# Substitutions in a minibinder against FabZ

The target was FabZ from a Planctomycetota bacterium, a 3-hydroxyacyl-[acyl-carrier-protein] dehydratase of fatty acid synthesis. Its binding site combined loops rich in aromatic residues and proline, part of a helix, and a strand leading into a loop with several charged side chains.

Target sequence: MNEASPEVTSGALDIQGVLNIAPHRYPFLMVDRVLERTDNKAVGIKNVTYNEPCFTGHFPERPIFPGVLMLEALAQMGGLLVLGREENMGKLALFTGADEVKWRRTVVPGDQIRIEVELLKEKRGLCVVSGTASVDGELACAATVKFMVTEERTK

Starting binder, a helical protein of 90 residues: GEAELRRLQQQFQELRAEFDQRFDALYPRLDPEDQKVLLIFQHLWNHQVNAFQKEMAKEEPDLQNLRLMIINMRAFMNFFISQAQRELNR

In silico complex, binder last:
């Protein structure tokens, strides 16, 4: 039975919860689970397997998860904070840029990316989040990511 | 130092040229739905180009960051090529 309180304990989302809020689908959905979520912070994960679509077809000698998909993960996690609100259900979050992008290691099959974001600014649909992607406590990517919440519905 | 920055810049320019060439060759051969997917790839590619250029323009560019950007762009190129080829073979 679901016993979650309406605010803090209901922050976690399984994959169905993610799909109910985020419009992203295969092969660009980069959040598998939200572990915790408050009004302005979220933590979640993306599991990287050898079966990811970025490894399909032409088999590279060394499979590396493309870094820009980690930026997508940060943006999508930030979007879950904003799009999960009742007033925003059905809206789109359009990725508009990333600043101060820092890479510190590659990500490969077998890694679980821990995605942590904090909403820094929200004004008239423009959202700015600070975020990190890490593996086993080791930083892989840090960035400031921007997106726009638009009135256009996903229906 | 300076020699490595020059090598990284050359690698970056080669990657840009390769992506543009492959995109231009593949895009018109796809139906409109698959074209929408390739535009997403182009959008993500352009963000990577901009990030590299911003880092390279700094007074003291971070060489580790630039090296990883090149690695990540190559990985993304392989993803792009694989996805576009799969759509053409359907």
């Amino acid at each position: 039975m679901n016993e979650a309180s309406p605010e803090v304990t209901s922050g976690a989302l399984d994959i169905q919860g993610v799909l109910n809020i985020a419009p992203h689908r295969y092969p660009f959905l980069m959040v598998d689970r939200v572990l915790e979520r408050t009004d302005n912070k979220a933590v979640g994960i993306k599991n990287v397997t050898y079966n990811e679509p970025c490894f399909t077809g032409h088999f590279p000698e060394r499979p590396i998860f493309p870094g820009v998909l980690m930026l997508e993960a940060l943006a999508q996690m930030g979007g879950l904070l904003v799009l999960g609100r009742e007033e925003n259900m059905g809206k789109l979050a359009l990725f508009t840029g990333a600043d101060e992008v820092k890479w510190r290691r590659t990500v490969v099959p077998g890694d679980q990316i821990r995605i942590e974001v904090e909403l820094l600014k929200e004004k008239r649909g423009l959202c700015v989040v600070s975020g990190t992607a890490s593996v086993d406590g080791e930083l892989a990517c840090a960035a400031t990511v921007k997106f726009m919440v638009t009135e256009e519905r996903t229906k | 130092g300076e020699a490595e920055l020059r090598r990284l810049q050359q690698q970056f320019q080669e990657l840009r040229a390769e992506f543009d060439q492959r995109f231009d060759a593949l895009y018109p051969r796809l139906d409109p739905e698959d074209q929408k997917v390739l535009l997403i790839f182009q959008h993500l590619w352009n963000h990577q180009v901009n990030a590299f250029q911003k880092e390279m323009a700094k007074e003291e560019p971070d060489l580790q960051n630039l090296r990883l950007m090149i690695i990540n762009m190559r990985a993304f190129m392989n993803f792009f090529i694989s996805q576009a080829q799969r759509e053409l073979n359907r």

The binder faced the site with helices 2 and 3 and the loop between them. All structures and outcomes here were predicted computationally, and none was checked by experiment.

## Helix 3 and the target's proline-bearing loops

The first candidate carried F79S in helix 3, and its predicted engagement of the target waned relative to the starting design. The binder's F79 had rested against target P53, C54 and L69. Serine kept only C54, adding a hydrogen bond to its backbone, while several contacts elsewhere shifted. A small polar group probably could not replace the ring's broad nonpolar surface.

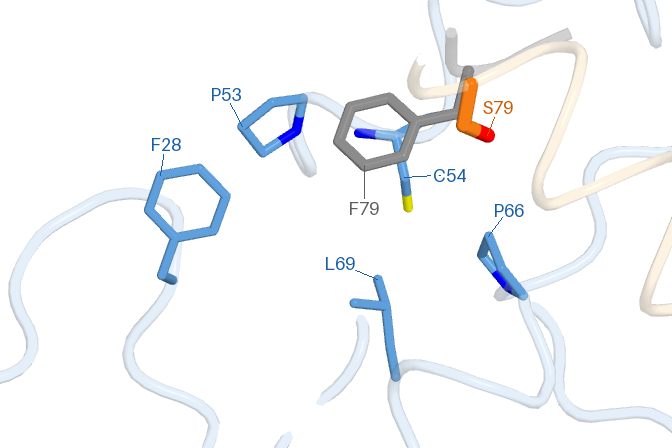
F79S is shown near target F28, P53, C54, P66 and L69, with the old side chain gray, the new one orange and target residues blue. These views use one predicted model apiece and draw its polar contacts as dashes; some don't hold up in repeat predictions, and the text doesn't count them.

After A75I, one turn earlier in the helix, predicted affinity stood below that of the starting design. Isoleucine touched target I64 and P66 just as alanine had, but binder I40, F76 and F79 lost contact with target F28, P66 and L69, respectively. The extra bulk may have kept its neighbours from settling against the surface.

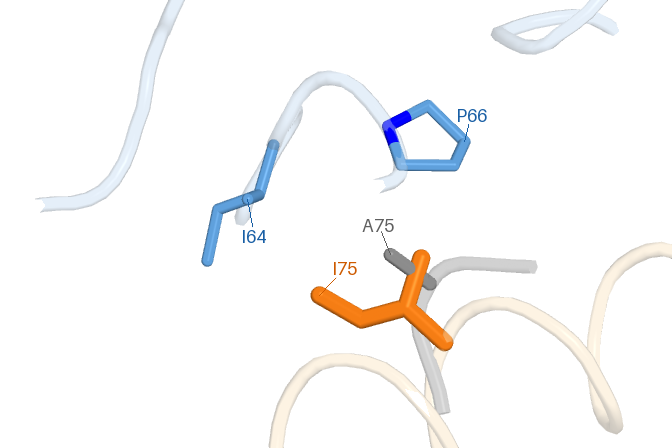
A75I is shown beside target I64 and P66.

With R86T, near the end of helix 3, modelled binding held steady. The binder's arginine had only grazed target T56, and threonine made no lasting contact, so there was apparently little to lose. Binder L44 and F79 picked up contacts with target F95 and F28, but the starting design remained the best design so far.

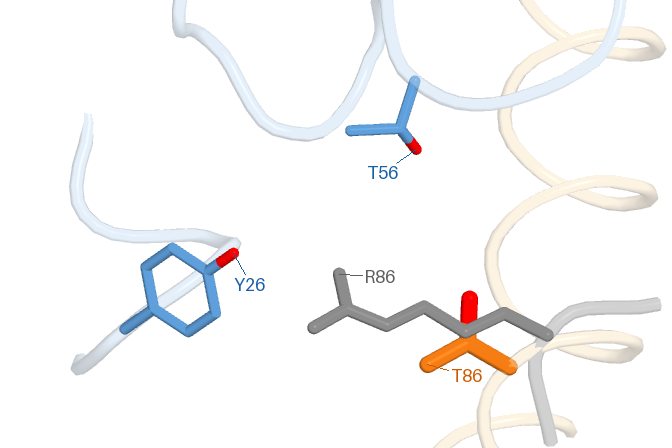
R86T is shown with target Y26 and T56.

## The connecting loop and the start of helix 3

In the N65E candidate, predicted recognition of the target was far poorer than in the starting design. Early in helix 3, the binder's N65 had hydrogen-bonded to the backbone of target V101 and W103 and lain against K102. An asparagine amide can both donate and accept hydrogen bonds, whereas glutamate is longer, charged and unable to donate. That mismatch was a plausible cause, although the candidate could not be placed reliably on the target.

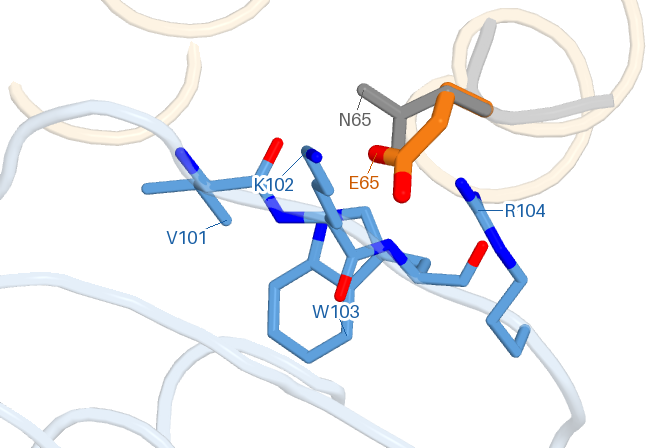
The N65E candidate is laid onto the earlier design's pose, beside target V101, K102, W103 and R104.

Computed engagement by the D62Y candidate fell sharply. From the connecting loop, the binder's D62 had formed a salt bridge with target R104. Tyrosine replaced that negative charge with a bulky neutral ring, and no dependable binding arrangement emerged. This candidate alone could not separate the effect of charge from that of size.

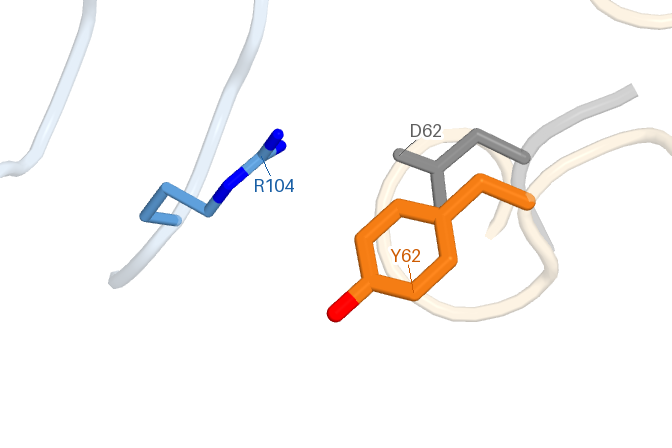
D62Y is shown with target R104.

## The far end of helix 3

Predicted affinity after Q83W stood far above that of the starting design. The binder's glutamine had made no stable contact, whereas tryptophan reached target Y26 and P27. Its broad indole ring suits both aromatic and proline surfaces, and the gain probably came from extending the nonpolar interface one turn beyond binder F79. Q83W was carried forward in the new best design so far.

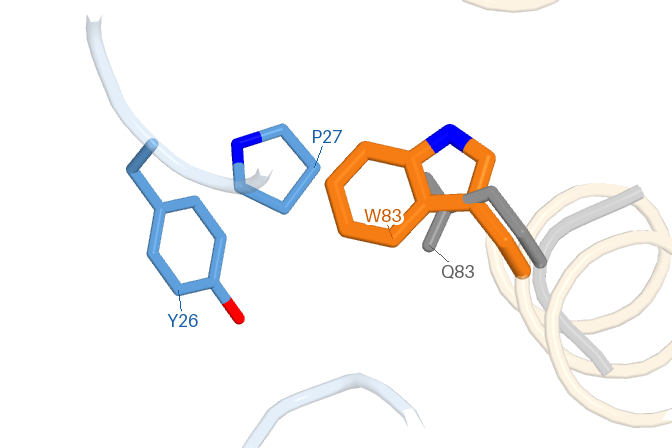
Q83W is shown beside target Y26 and P27.

## The target's strand and charged loop

With A51S in helix 2, predicted binding weakened relative to the Q83W design. The binder's alanine had nestled against target V101, which serine only brushed, and binder K54 lost its hydrogen bond to the backbone of target A98. A hydroxyl was probably a poor match for this small nonpolar contact.

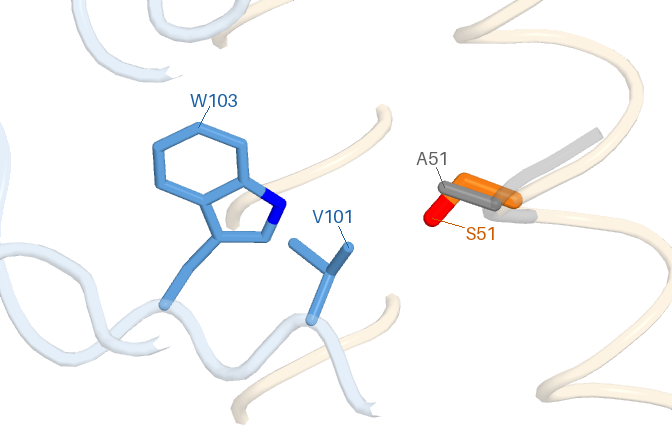
A51S is shown near target V101 and W103.

N65E was then tried on the Q83W design, and modelled recognition was far poorer than in that parent. Asparagine had again bonded to the backbone of target V101 and W103, and glutamate again left the binder without a trustworthy placement. The added tryptophan contacts evidently could not compensate.

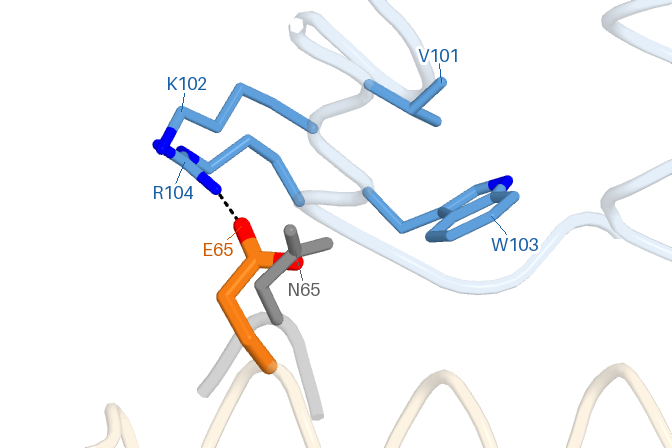
N65E is shown with target V101, K102, W103 and R104.

Predicted engagement by the K58R candidate persisted essentially unchanged. Lysine in the binder's connecting loop had lacked a steady partner, while arginine formed a salt bridge with target E100. Exposed charge pairs often gain little over their interactions with water, which might explain the result. The substitution was not kept.

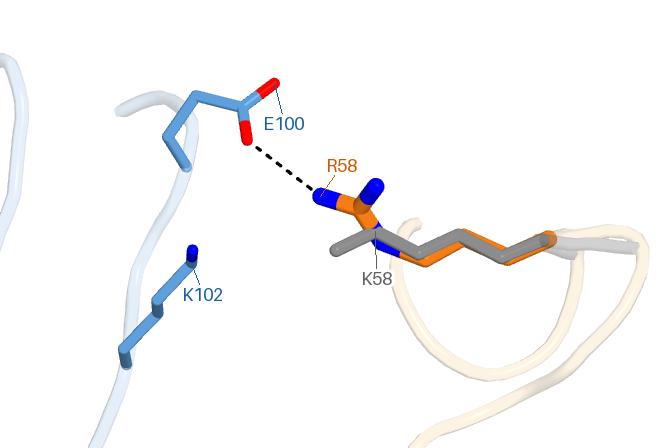
K58R is shown near target E100 and K102.

## Aromatic and charged contacts across the site

After F79V in helix 3, computed affinity stood far below that of the best design so far. The binder's phenylalanine had by then spanned target P27, P53, C54 and L69, and the valine candidate had no reliable bound arrangement. Valine is nonpolar but short, and it favors helices less. Together with F79S, this suggested that the position needed the ring's reach and shape.

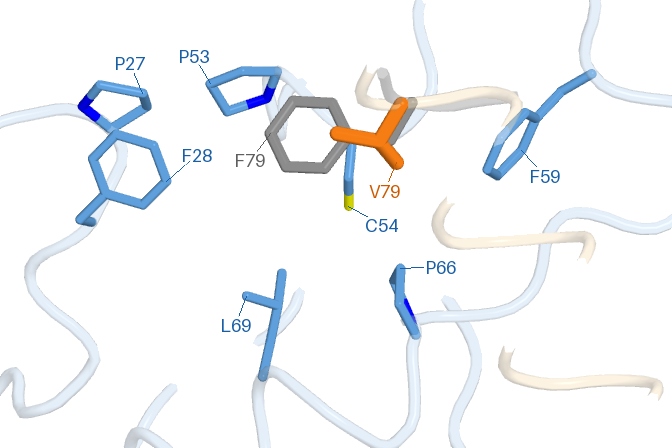
F79V is shown among target P27, F28, P53, C54, F59, P66 and L69.

With D62N in the connecting loop, predicted binding weakened greatly. The salt bridge to target R104 disappeared, and binder L44, A51 and K54 lost contacts with target E72, V101 and A98, respectively. Asparagine is nearly the size of aspartate but neutral, so the missing charge became the likeliest explanation for both this result and D62Y.

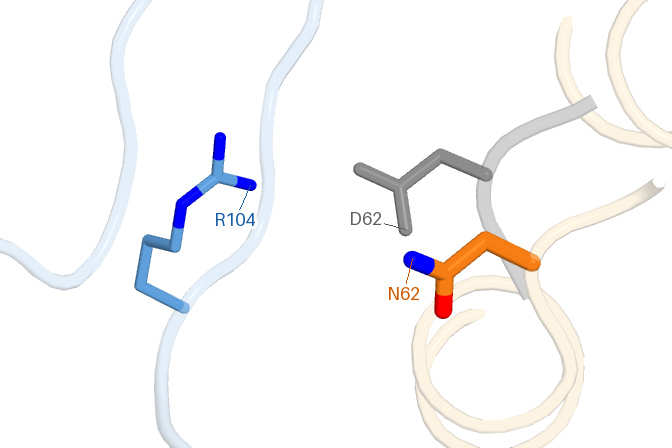
D62N is shown with target R104.

In the F41W candidate, modelled recognition was far poorer than in the best design so far. The binder's F41, in helix 2, had leaned on target F28, but tryptophan found no steady partner. Binder L44 also lost target F28 and E72, and binder A51 lost target V101. The larger ring may have fitted badly enough to unsettle this helix against the target.

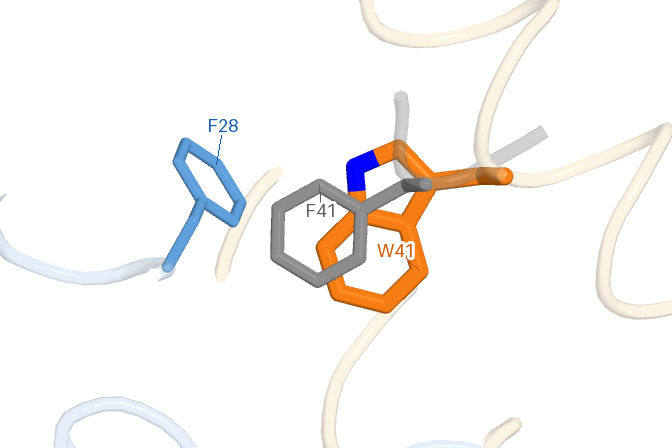
F41W is shown with target F28.

## The margins of the interface

Predicted engagement by the L63E candidate stayed about the same. At the start of binder helix 3, neither leucine nor glutamate touched the target consistently, which probably explained the tolerance of a new charge. Binder L68 lost its contact with target R105 at no evident cost, and the substitution was not retained.

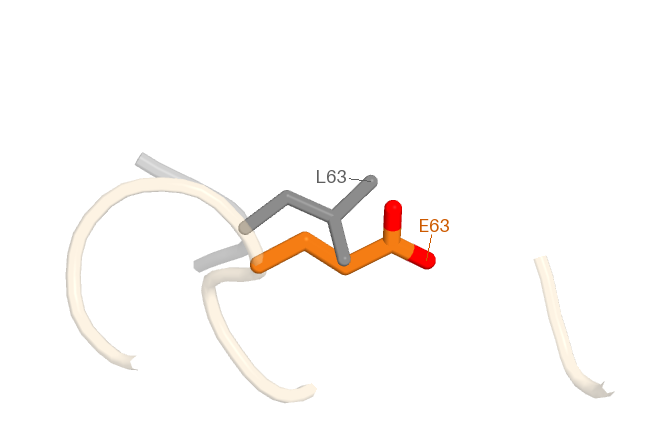
L63E is shown with no target residue close enough to be drawn.

Predicted affinity after I40K, in helix 2, stood above that of the best design so far. Lysine lay against target F28 as isoleucine had, presumably using the hydrocarbon part of its side chain. The contacts did not explain the gain. I40K was carried forward alongside Q83W.

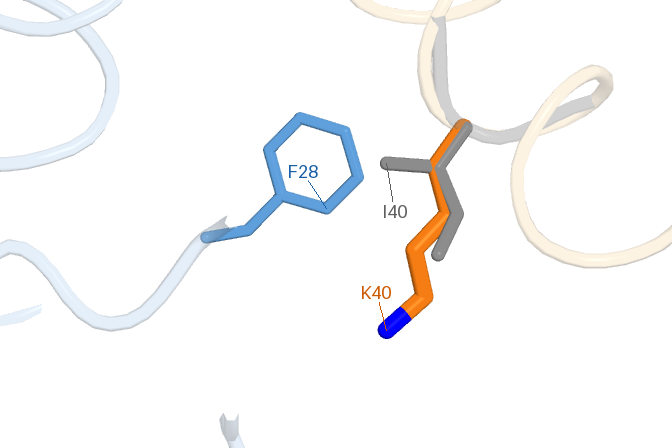
I40K is shown beside target F28.

With Q64E, early in helix 3, computed binding held level with that of the design carrying I40K and Q83W. The binder's glutamine had hydrogen-bonded to the backbone of target R104, while glutamate made no persistent contact. That bond apparently mattered much less than those of neighbouring binder N65. Glutamine stayed in place.

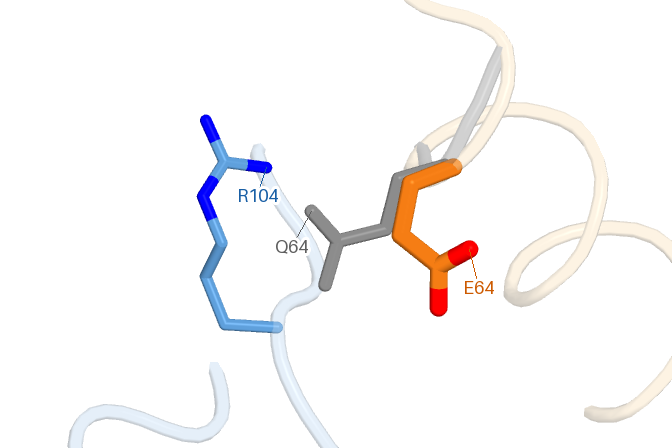
Q64E is shown with target R104.

## The whole interface

The best design overall combined I40K and Q83W, and it was predicted to bind far better than the starting design, with a confidently modelled interface.

Final sequence: GEAELRRLQQQFQELRAEFDQRFDALYPRLDPEDQKVLLKFQHLWNHQVNAFQKEMAKEEPDLQNLRLMIINMRAFMNFFISWAQRELNR

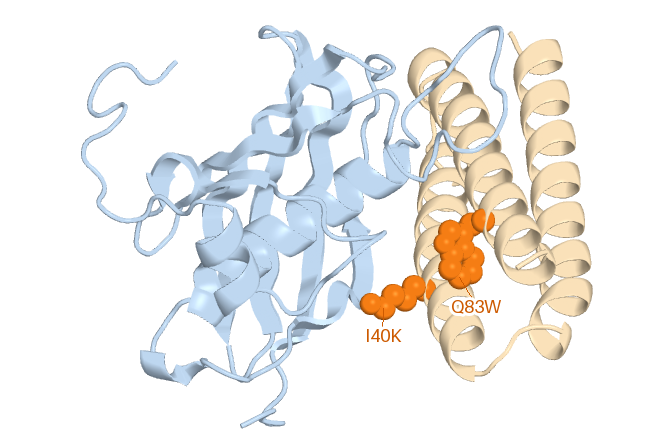
The final complex is shown with the target pale blue, the binder pale orange and the side chains changed by I40K and Q83W as orange spheres.

The predictions favored a binder with well-fitted aromatic side chains against the target's nonpolar patches: W83 on target Y26 and P27, F79 among target P27, P53, C54 and L69, and F41 on target F28. They preferred small, nonpolar alanines at binder positions 51 and 75, and lysine over isoleucine at position 40. At the other end of the site, they favored a negative charge at binder position 62 facing target R104, and asparagine at binder position 65 to pair with the backbone of target V101 and W103.

The changes to avoid in the binder, according to these predictions, were shrinking F79, enlarging F41 or A75, making A51 polar, neutralizing D62 and replacing N65 with glutamate. Binder positions 58, 63, 64 and 86 each tolerated the one substitution tried, with no expected gain in binding.